The starting design was an antibody Fv modelled against a MarR family DNA-binding transcriptional regulator from Actinomycetes, lying mainly along one of its helices. Every structure here, and the direction of every binding change, came from computation and was not checked by measurement.

Target sequence: MISFGPELVGRTEKTLGALLHRNLVDTGLDEREYVTLRVASTLTSTEDLSDAVFARAHFTEAAELVATLTERGLLSHGRLSPTGSALLDRILSRAAGQSAAIWSGLPDADVATTTRVLNTVLARADAVLSE

Starting design, numbered sequentially along each chain: VH: EVQLLESGGGLVQPGGSLRLSCAASGFTLSNNAMSWVRQAPGKGLEWVSTISKSFGLTYDAESVKGRFTISRDNSKNTLYLQMNSLRAEDTAVYYCAKLDFDPDNPLGGDFFDPWGQGTLVTVSS VL: QSALTQPRSVSGSPGQSVTISCTGTRSDVGNFNYVSWYQQHPGKAPKVIIYDDSKRPSGVPDRFSGSKSGNTASLTISGLQAEDEADYYCSALGSERWLFGGGTKVTVL

Predicted starting complex, target first:
């Protein structure tokens, strides 16, 4: 059992990333491109996509990723295009059984505590990065 | 059996408003992207608006942007089209359609299946 | 003016083959933009007969076939029958919007 801390969070993220790589096979997307589209799907009306990708995913190549996905028609005017949205929906549908197997059935109280703790850690890490 | 049933069409004056409904049965509407497609009398098919499955993103044809709003009510399993500032060129049969894809090729394209029977909107003085 | 170009009409005798073209831009019909085809009889809703360029839904006769080469998709109806007389539309998701062709009337002579 891995204790709560950076190792557990990192191993969890890398293991989920390996599943994502499998779900991206033959989609024409790599992980960074997929994450960029996911950021675009939640972008508020005032946010700039490249800035949000850098801030949330820490990709230094954010502007290049946005340009590439725009040329492919998956983004339009710094937002998720209808083509990009349809592709994301189909990828998420491919992953739905895995997602249910991983995330369903967790006790609500544990989910609530984990949410609070991880958001606290995230906010503190973001503050340190801004120093 | 998957079915879609449009209602709410009728006669309306230019500048008026109308709300179309599309009741879905045999599937959960929120698990699918959904569209409105219209057909003016004697003319071809024209896409109007789509609401995505994930995140509820909406996309509108340029001819209706800012005037029409697609939405859904998951508790009623019903899709809506709110049409404001109606014009004569909006006169058409309005179809709702489910977007589907091949389960054996989930990374293929979407297509419209099924379609509802359509509801007529007439914009005239 | 439709973004996808179809002939206005085609005709054939029973038992013959007819082909309907659907031409767009690379971004609309090309590498990632699958084409679907819809049959519409007078007074009826459209019905999908081809999706993913060449696949048939269950219940659609195998005399309907689809293909795509470059920026042009084609629907072929072989063994033409009286009930095939209808309007046919191609569709694709373009970069900003769903597109339909202007429609092709198939007449069985």

In CDR-H2, heavy-chain Lys53 and Ser54 hydrogen-bonded to target Asp89, Phe55 lay against target Arg38, Ser41 and Leu92, and Tyr59 covered the target's Leu80 to Ser85 stretch. CDR-H3 gathered around target Arg90, which formed a salt bridge with heavy-chain Asp110, and reached the loop holding target Asp26 and Thr27. The light chain touched target Ser76, Pro82 and Thr83 through CDR-L3.

Heavy-chain Tyr59Arg + Asp110Glu was computed to be strongly unfavorable. Tyr59 had hydrogen-bonded to the backbone of target Leu80 and Ser81 while resting on Ser81, Pro82 and Ser85, and Asp110 had paired with target Arg90. The new complex could not be placed reliably, so the loss could not be divided between the substitutions.

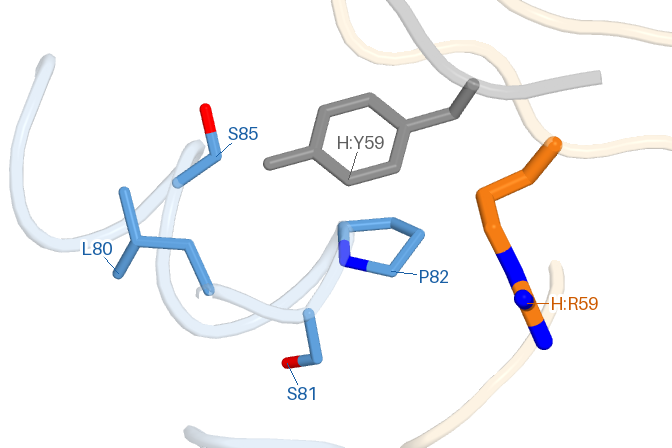
Heavy-chain Tyr59Arg beside target Leu80, Ser81, Pro82 and Ser85, with the old side chain gray, the new one orange and target residues blue. The close-ups each come from a single predicted structure, whose polar contacts are dashed; the discussion ignores those that don't recur across predictions.

With heavy-chain Phe55Trp + Leu107Trp, predicted affinity fell sharply. Phe55 had sat against target Arg38, Ser41 and Leu92, and Leu107 against target Asp26 and Thr27. A bulky indole may have crowded either site, but no dependable arrangement emerged to show this.

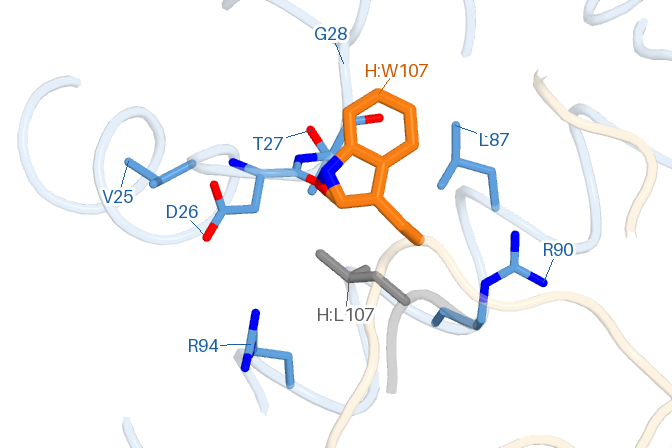
Heavy-chain Leu107Trp near target Asp26, Thr27, Gly28 and Arg90.

Heavy-chain Tyr59Met + Leu107Met came out far behind in the prediction, again without a trustworthy binding geometry. Methionine kept position 107 hydrophobic, but at 59 it offered neither tyrosine's flat ring nor its hydroxyl for the target backbone. The starting design remained the working design.

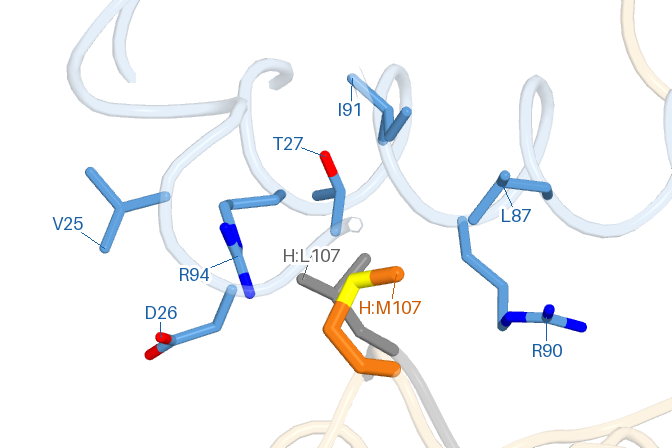
Heavy-chain Leu107Met near target Asp26, Thr27, Leu87 and Arg90.

Heavy-chain Pro106Leu raised predicted affinity. Proline had contributed a backbone hydrogen bond to target Arg90. Leucine kept it and added side-chain contact with target Thr27, Arg90, Ile91 and Arg94. Long arginine side chains have nonpolar stems, so leucine probably gained by covering these together with the neighboring isoleucine. Heavy-chain Lys53 meanwhile traded its hydrogen bond to target Ser93 for simple contact. This became the working design.

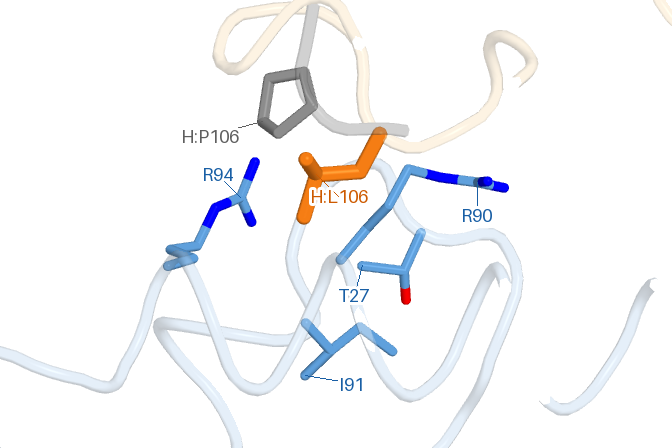
Heavy-chain Pro106Leu among target Thr27, Arg90, Ile91 and Arg94, with the old binder laid onto the new pose.

Heavy-chain Lys53Ala + light-chain Ser95Thr was computed to be favorable, and both substitutions were carried forward. Ala53 gave up contact with target Ser93 but still touched target Asp89 and bonded to it through the backbone, which suggested that lysine's charge was dispensable. Light-chain Thr95 only grazed target Ser81 and Pro82, as serine had, while heavy-chain Phe55 gained contact with target Leu88. The contacts did not reveal which substitution helped.

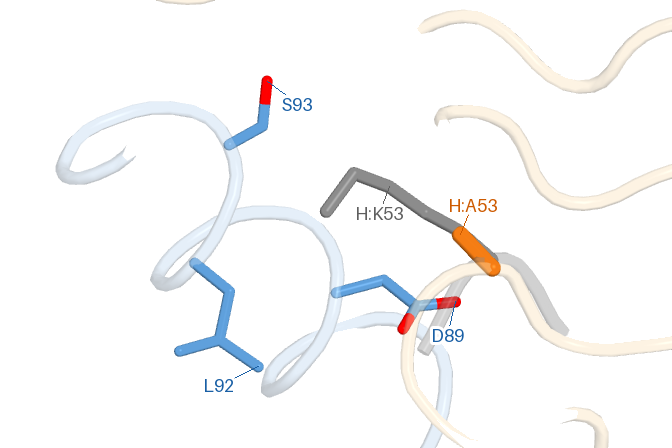
Heavy-chain Lys53Ala beside target Asp89, Leu92 and Ser93.

Light-chain Phe32Tyr left predicted affinity about level. This CDR-L1 phenylalanine had made no lasting contact, and the added hydroxyl reached target Arg72. A hydrogen bond at an exposed edge may do little more than replace one to water. The working design was unchanged.

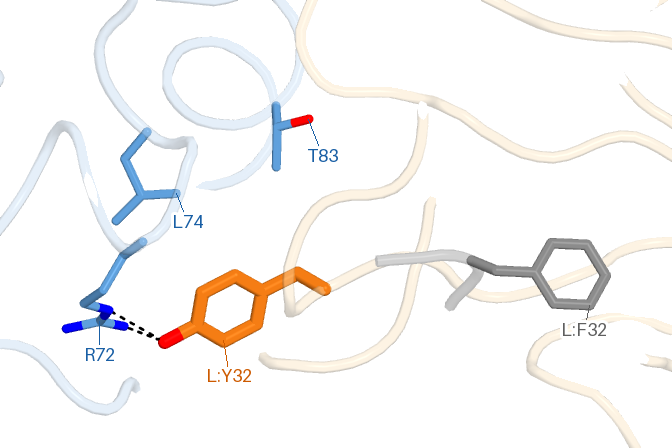
Light-chain Phe32Tyr near target Arg72, Leu74 and Thr83, with the old binder laid onto the new pose.

Predicted affinity dropped steeply with heavy-chain Leu106Pro + light-chain Leu93Asp. The restored proline touched target Asp26, Thr27 and Arg94 but lost leucine's side-chain contact with Arg90 and Ile91. Light-chain Leu93 had rested on target Pro82 and Thr83, whereas aspartate merely brushed Thr83, and light-chain Trp98 now met Pro82. Heavy-chain Phe55 and Phe101 also lost target Thr42 and Ser93, respectively. Undoing the earlier gain probably explained part of the fall, and a charge facing a largely nonpolar patch may have added to it.

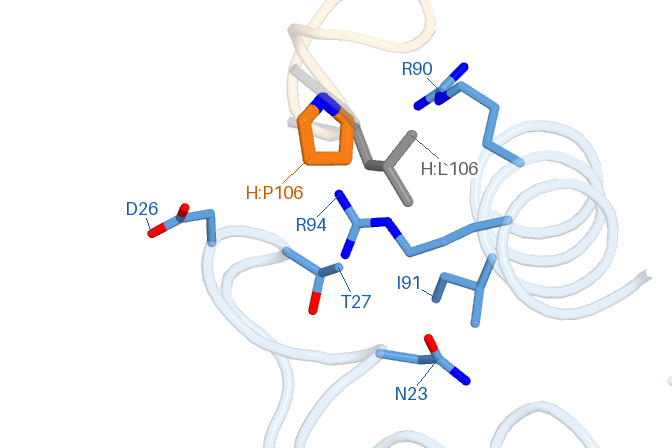
Heavy-chain Leu106Pro among target Asp26, Thr27, Arg90, Ile91 and Arg94.

Heavy-chain Leu106Ile came out roughly even in the prediction and was not kept. Isoleucine reproduced leucine's contacts with target Thr27, Arg90, Ile91 and Arg94, along with the backbone bond to Arg90. The site seemed to accept an aliphatic side chain of this size with either branching pattern.

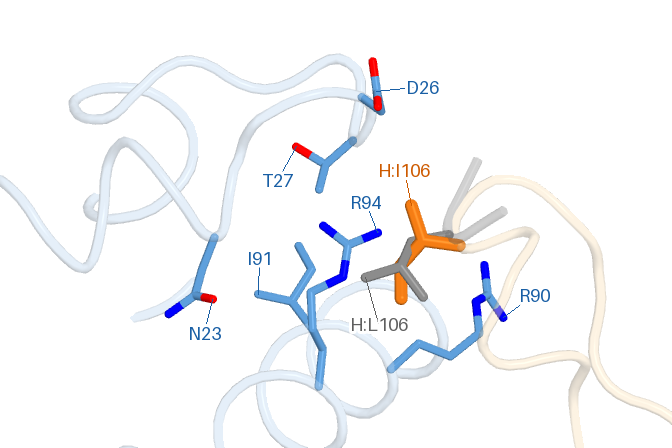
Heavy-chain Leu106Ile among target Thr27, Arg90, Ile91 and Arg94.

Heavy-chain Pro103Ile + Asp110Asn + light-chain Leu93Arg + Thr95Ile was computed to be highly unfavorable. Heavy-chain Pro103 and light-chain Thr95 had been marginal to the interface. However, heavy-chain Asn110 lacked the charge that paired with target Arg90, and light-chain Arg93 put a long cation where leucine had met target Pro82 and Thr83. Either could have been costly, but the modelled complex was too uncertain to tell.

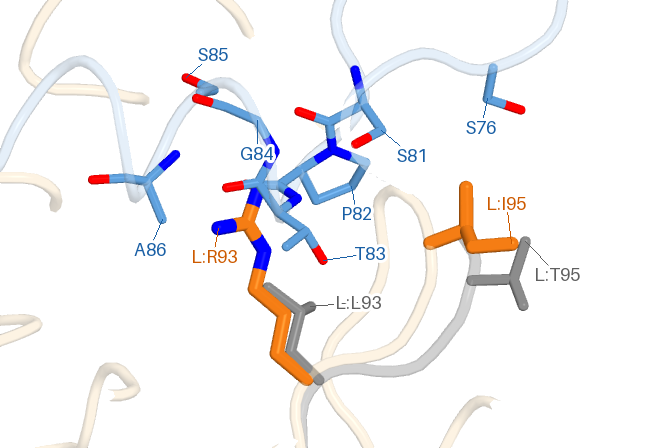
Light-chain Leu93Arg + Thr95Ile near target Ser81, Pro82 and Thr83, with the variant laid onto the earlier design's pose.

For heavy-chain Asp110Glu alone, predicted affinity fell. Glutamate kept the negative charge, yet it lay against target Ala86 and no longer formed the salt bridge with Arg90. Heavy-chain Leu57 also lost target Ser41, and heavy-chain Phe101 lost target Ser93. The extra methylene apparently put the carboxylate out of register, so length seemed to matter even with the charge preserved.

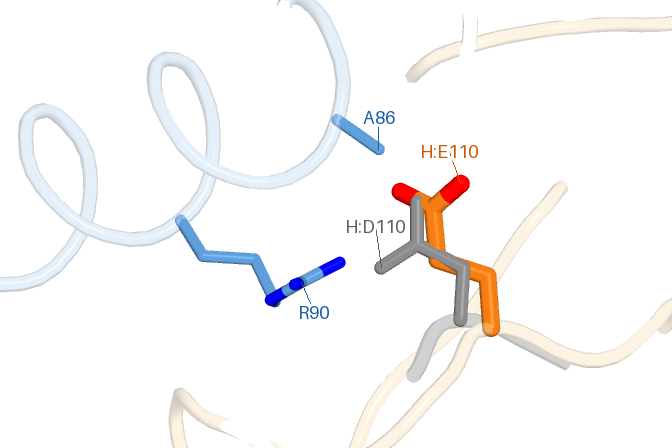
Heavy-chain Asp110Glu beside target Ala86 and Arg90.

Heavy-chain Phe101Leu came out far behind in the prediction. The ring had spanned target Arg90 and Ser93, whereas leucine reached only Arg90. Light-chain Trp98 picked up target Pro82, but heavy-chain Ala53, Phe55 and Leu106 lost side-chain contact with target Asp89, Thr42 and Ile91, respectively. The broad aromatic face may have both suited the arginine and helped seat the surrounding loops.

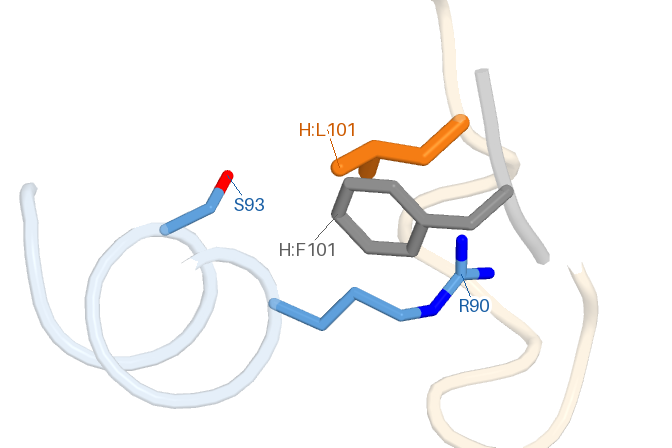
Heavy-chain Phe101Leu beside target Arg90 and Ser93.

Heavy-chain Ser54Ile + Leu57Ser + Gly108Asp + light-chain Leu93Val brought a large fall in predicted affinity. Heavy-chain Ile54 touched target Leu92 but lost serine's hydrogen bonds to Asp89. Heavy-chain Ser57 let go of target Leu80 and scarcely reached Ser41, and heavy-chain Asp108 lost glycine's backbone bond to target Arg90. Light-chain Val93 still met target Pro82 and Thr83. New CDR-H3 backbone bonds to target Asp26 and Arg94 evidently did not compensate. The lost heavy-chain contacts were the likelier cause, though no substitution was isolated.

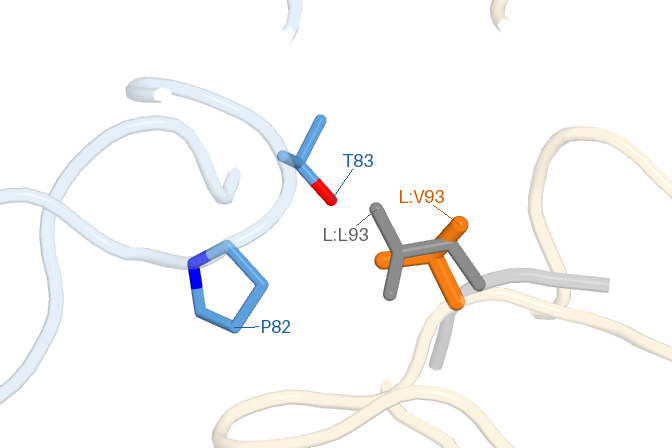
Light-chain Leu93Val beside target Pro82 and Thr83.

Heavy-chain Ala33Met + Asp104Asn + Leu107Ser + light-chain Phe32Tyr came out ahead in the prediction and became the working design. In CDR-H1, heavy-chain Ala33 had hardly reached target Asp89, while methionine extended across Ser85, Ala86 and Asp89. Heavy-chain Ser107 exchanged leucine's contact with target Asp26 and Thr27 for hydrogen bonds to the Asp26 backbone, through both its hydroxyl and its own backbone. Heavy-chain Pro103 and Leu106 gained backbone bonds to target Arg94 and Asp26, respectively. Heavy-chain Asn104 only skimmed those two residues, and light-chain Tyr32 made no persistent contact this time. Fuller coverage of the helix and closer loop pairing were both plausible sources of the gain.

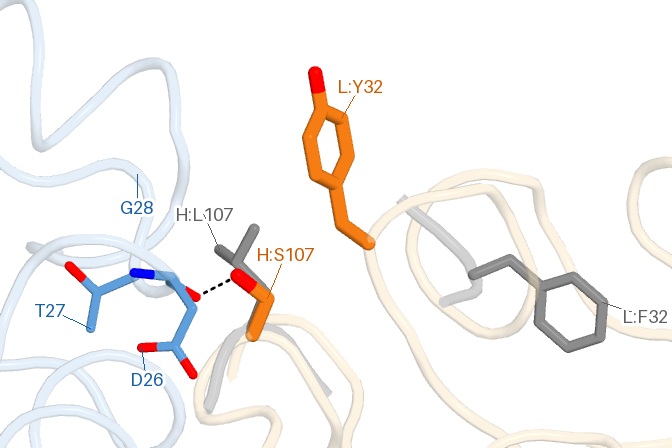
Heavy-chain Leu107Ser and light-chain Phe32Tyr, shown with target Asp26, Thr27 and Gly28.

Heavy-chain Ser52Arg + Tyr59Gly + Leu106Val + Ser107Ala was computed to be very unfavorable, and no credible complex was obtained. Arginine replaced a small residue at the fringe of target Ser85 and Asp89. The other substitutions removed the tyrosine side chain, shortened the one facing target Ile91 and deleted the hydroxyl bonded to target Asp26. Their separate effects were unknown.

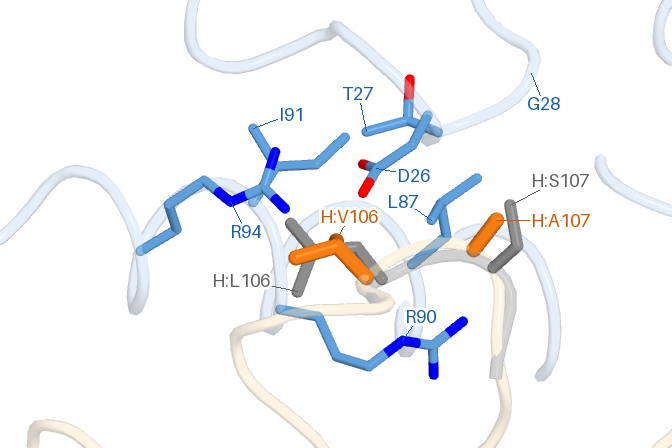
Heavy-chain Leu106Val + Ser107Ala near target Asp26, Thr27, Arg90, Ile91 and Arg94.

With heavy-chain Ser107Met, predicted affinity was essentially unchanged, and serine was retained. Methionine lost the hydroxyl bond but kept the backbone pairing with target Asp26 and added contact with Thr27. The hydroxyl therefore seemed replaceable. This tolerance also pointed to Tyr59Met as the likelier liability in the earlier double-methionine design, although the surrounding sequence had since changed.

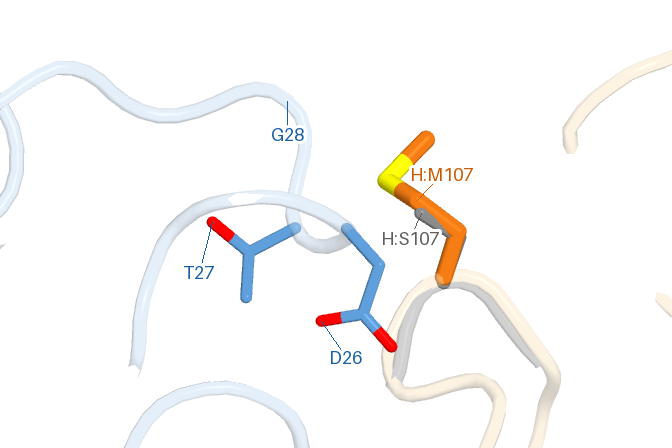
Heavy-chain Ser107Met beside target Asp26, Thr27 and Gly28.

The best design overall carried heavy-chain Ala33Met + Lys53Ala + Asp104Asn + Pro106Leu + Leu107Ser and light-chain Phe32Tyr + Ser95Thr. It came out far ahead of the start in the prediction, with a confidently modelled interface.

Final design: VH: EVQLLESGGGLVQPGGSLRLSCAASGFTLSNNMMSWVRQAPGKGLEWVSTISASFGLTYDAESVKGRFTISRDNSKNTLYLQMNSLRAEDTAVYYCAKLDFDPNNLSGGDFFDPWGQGTLVTVSS VL: QSALTQPRSVSGSPGQSVTISCTGTRSDVGNYNYVSWYQQHPGKAPKVIIYDDSKRPSGVPDRFSGSKSGNTASLTISGLQAEDEADYYCSALGTERWLFGGGTKVTVL

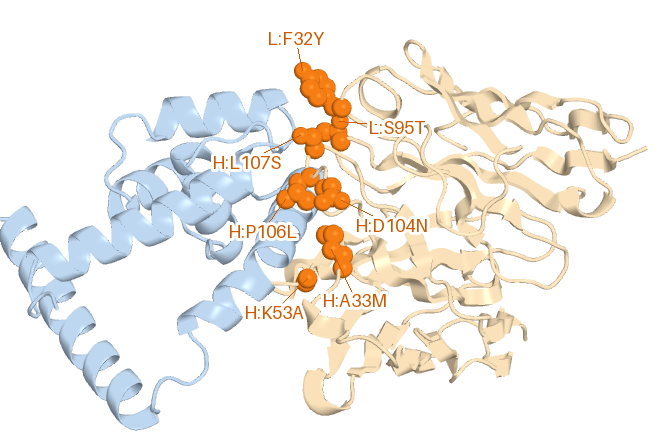
The whole final complex, with the target pale blue, the binder pale orange and side chains that differ from the start as orange spheres.

The predictions favored a binder built around target Asp89 and Arg90. The best single-substitution evidence was for an aromatic ring at heavy-chain 101, leucine or isoleucine at 106, and the short acidic side chain of aspartate at 110, all facing Arg90. Heavy-chain 107 accepted serine or methionine while its backbone paired with target Asp26.

Combined substitutions gave less certain support to heavy-chain Met33 and Ala53 against the helix, Ser54 and Gly108 for hydrogen bonds to target Asp89 and Arg90, and Phe55 and Leu57 for nonpolar contact. They likewise favored heavy-chain Tyr59 along target Leu80 to Ser85, and an aliphatic residue at light-chain 93 over target Pro82. The predictions argued against lengthening heavy-chain Asp110 or replacing Phe101 with leucine and, more tentatively, against removing heavy-chain Tyr59, charging light-chain 93 or putting tryptophan at heavy-chain 55 and 107 together.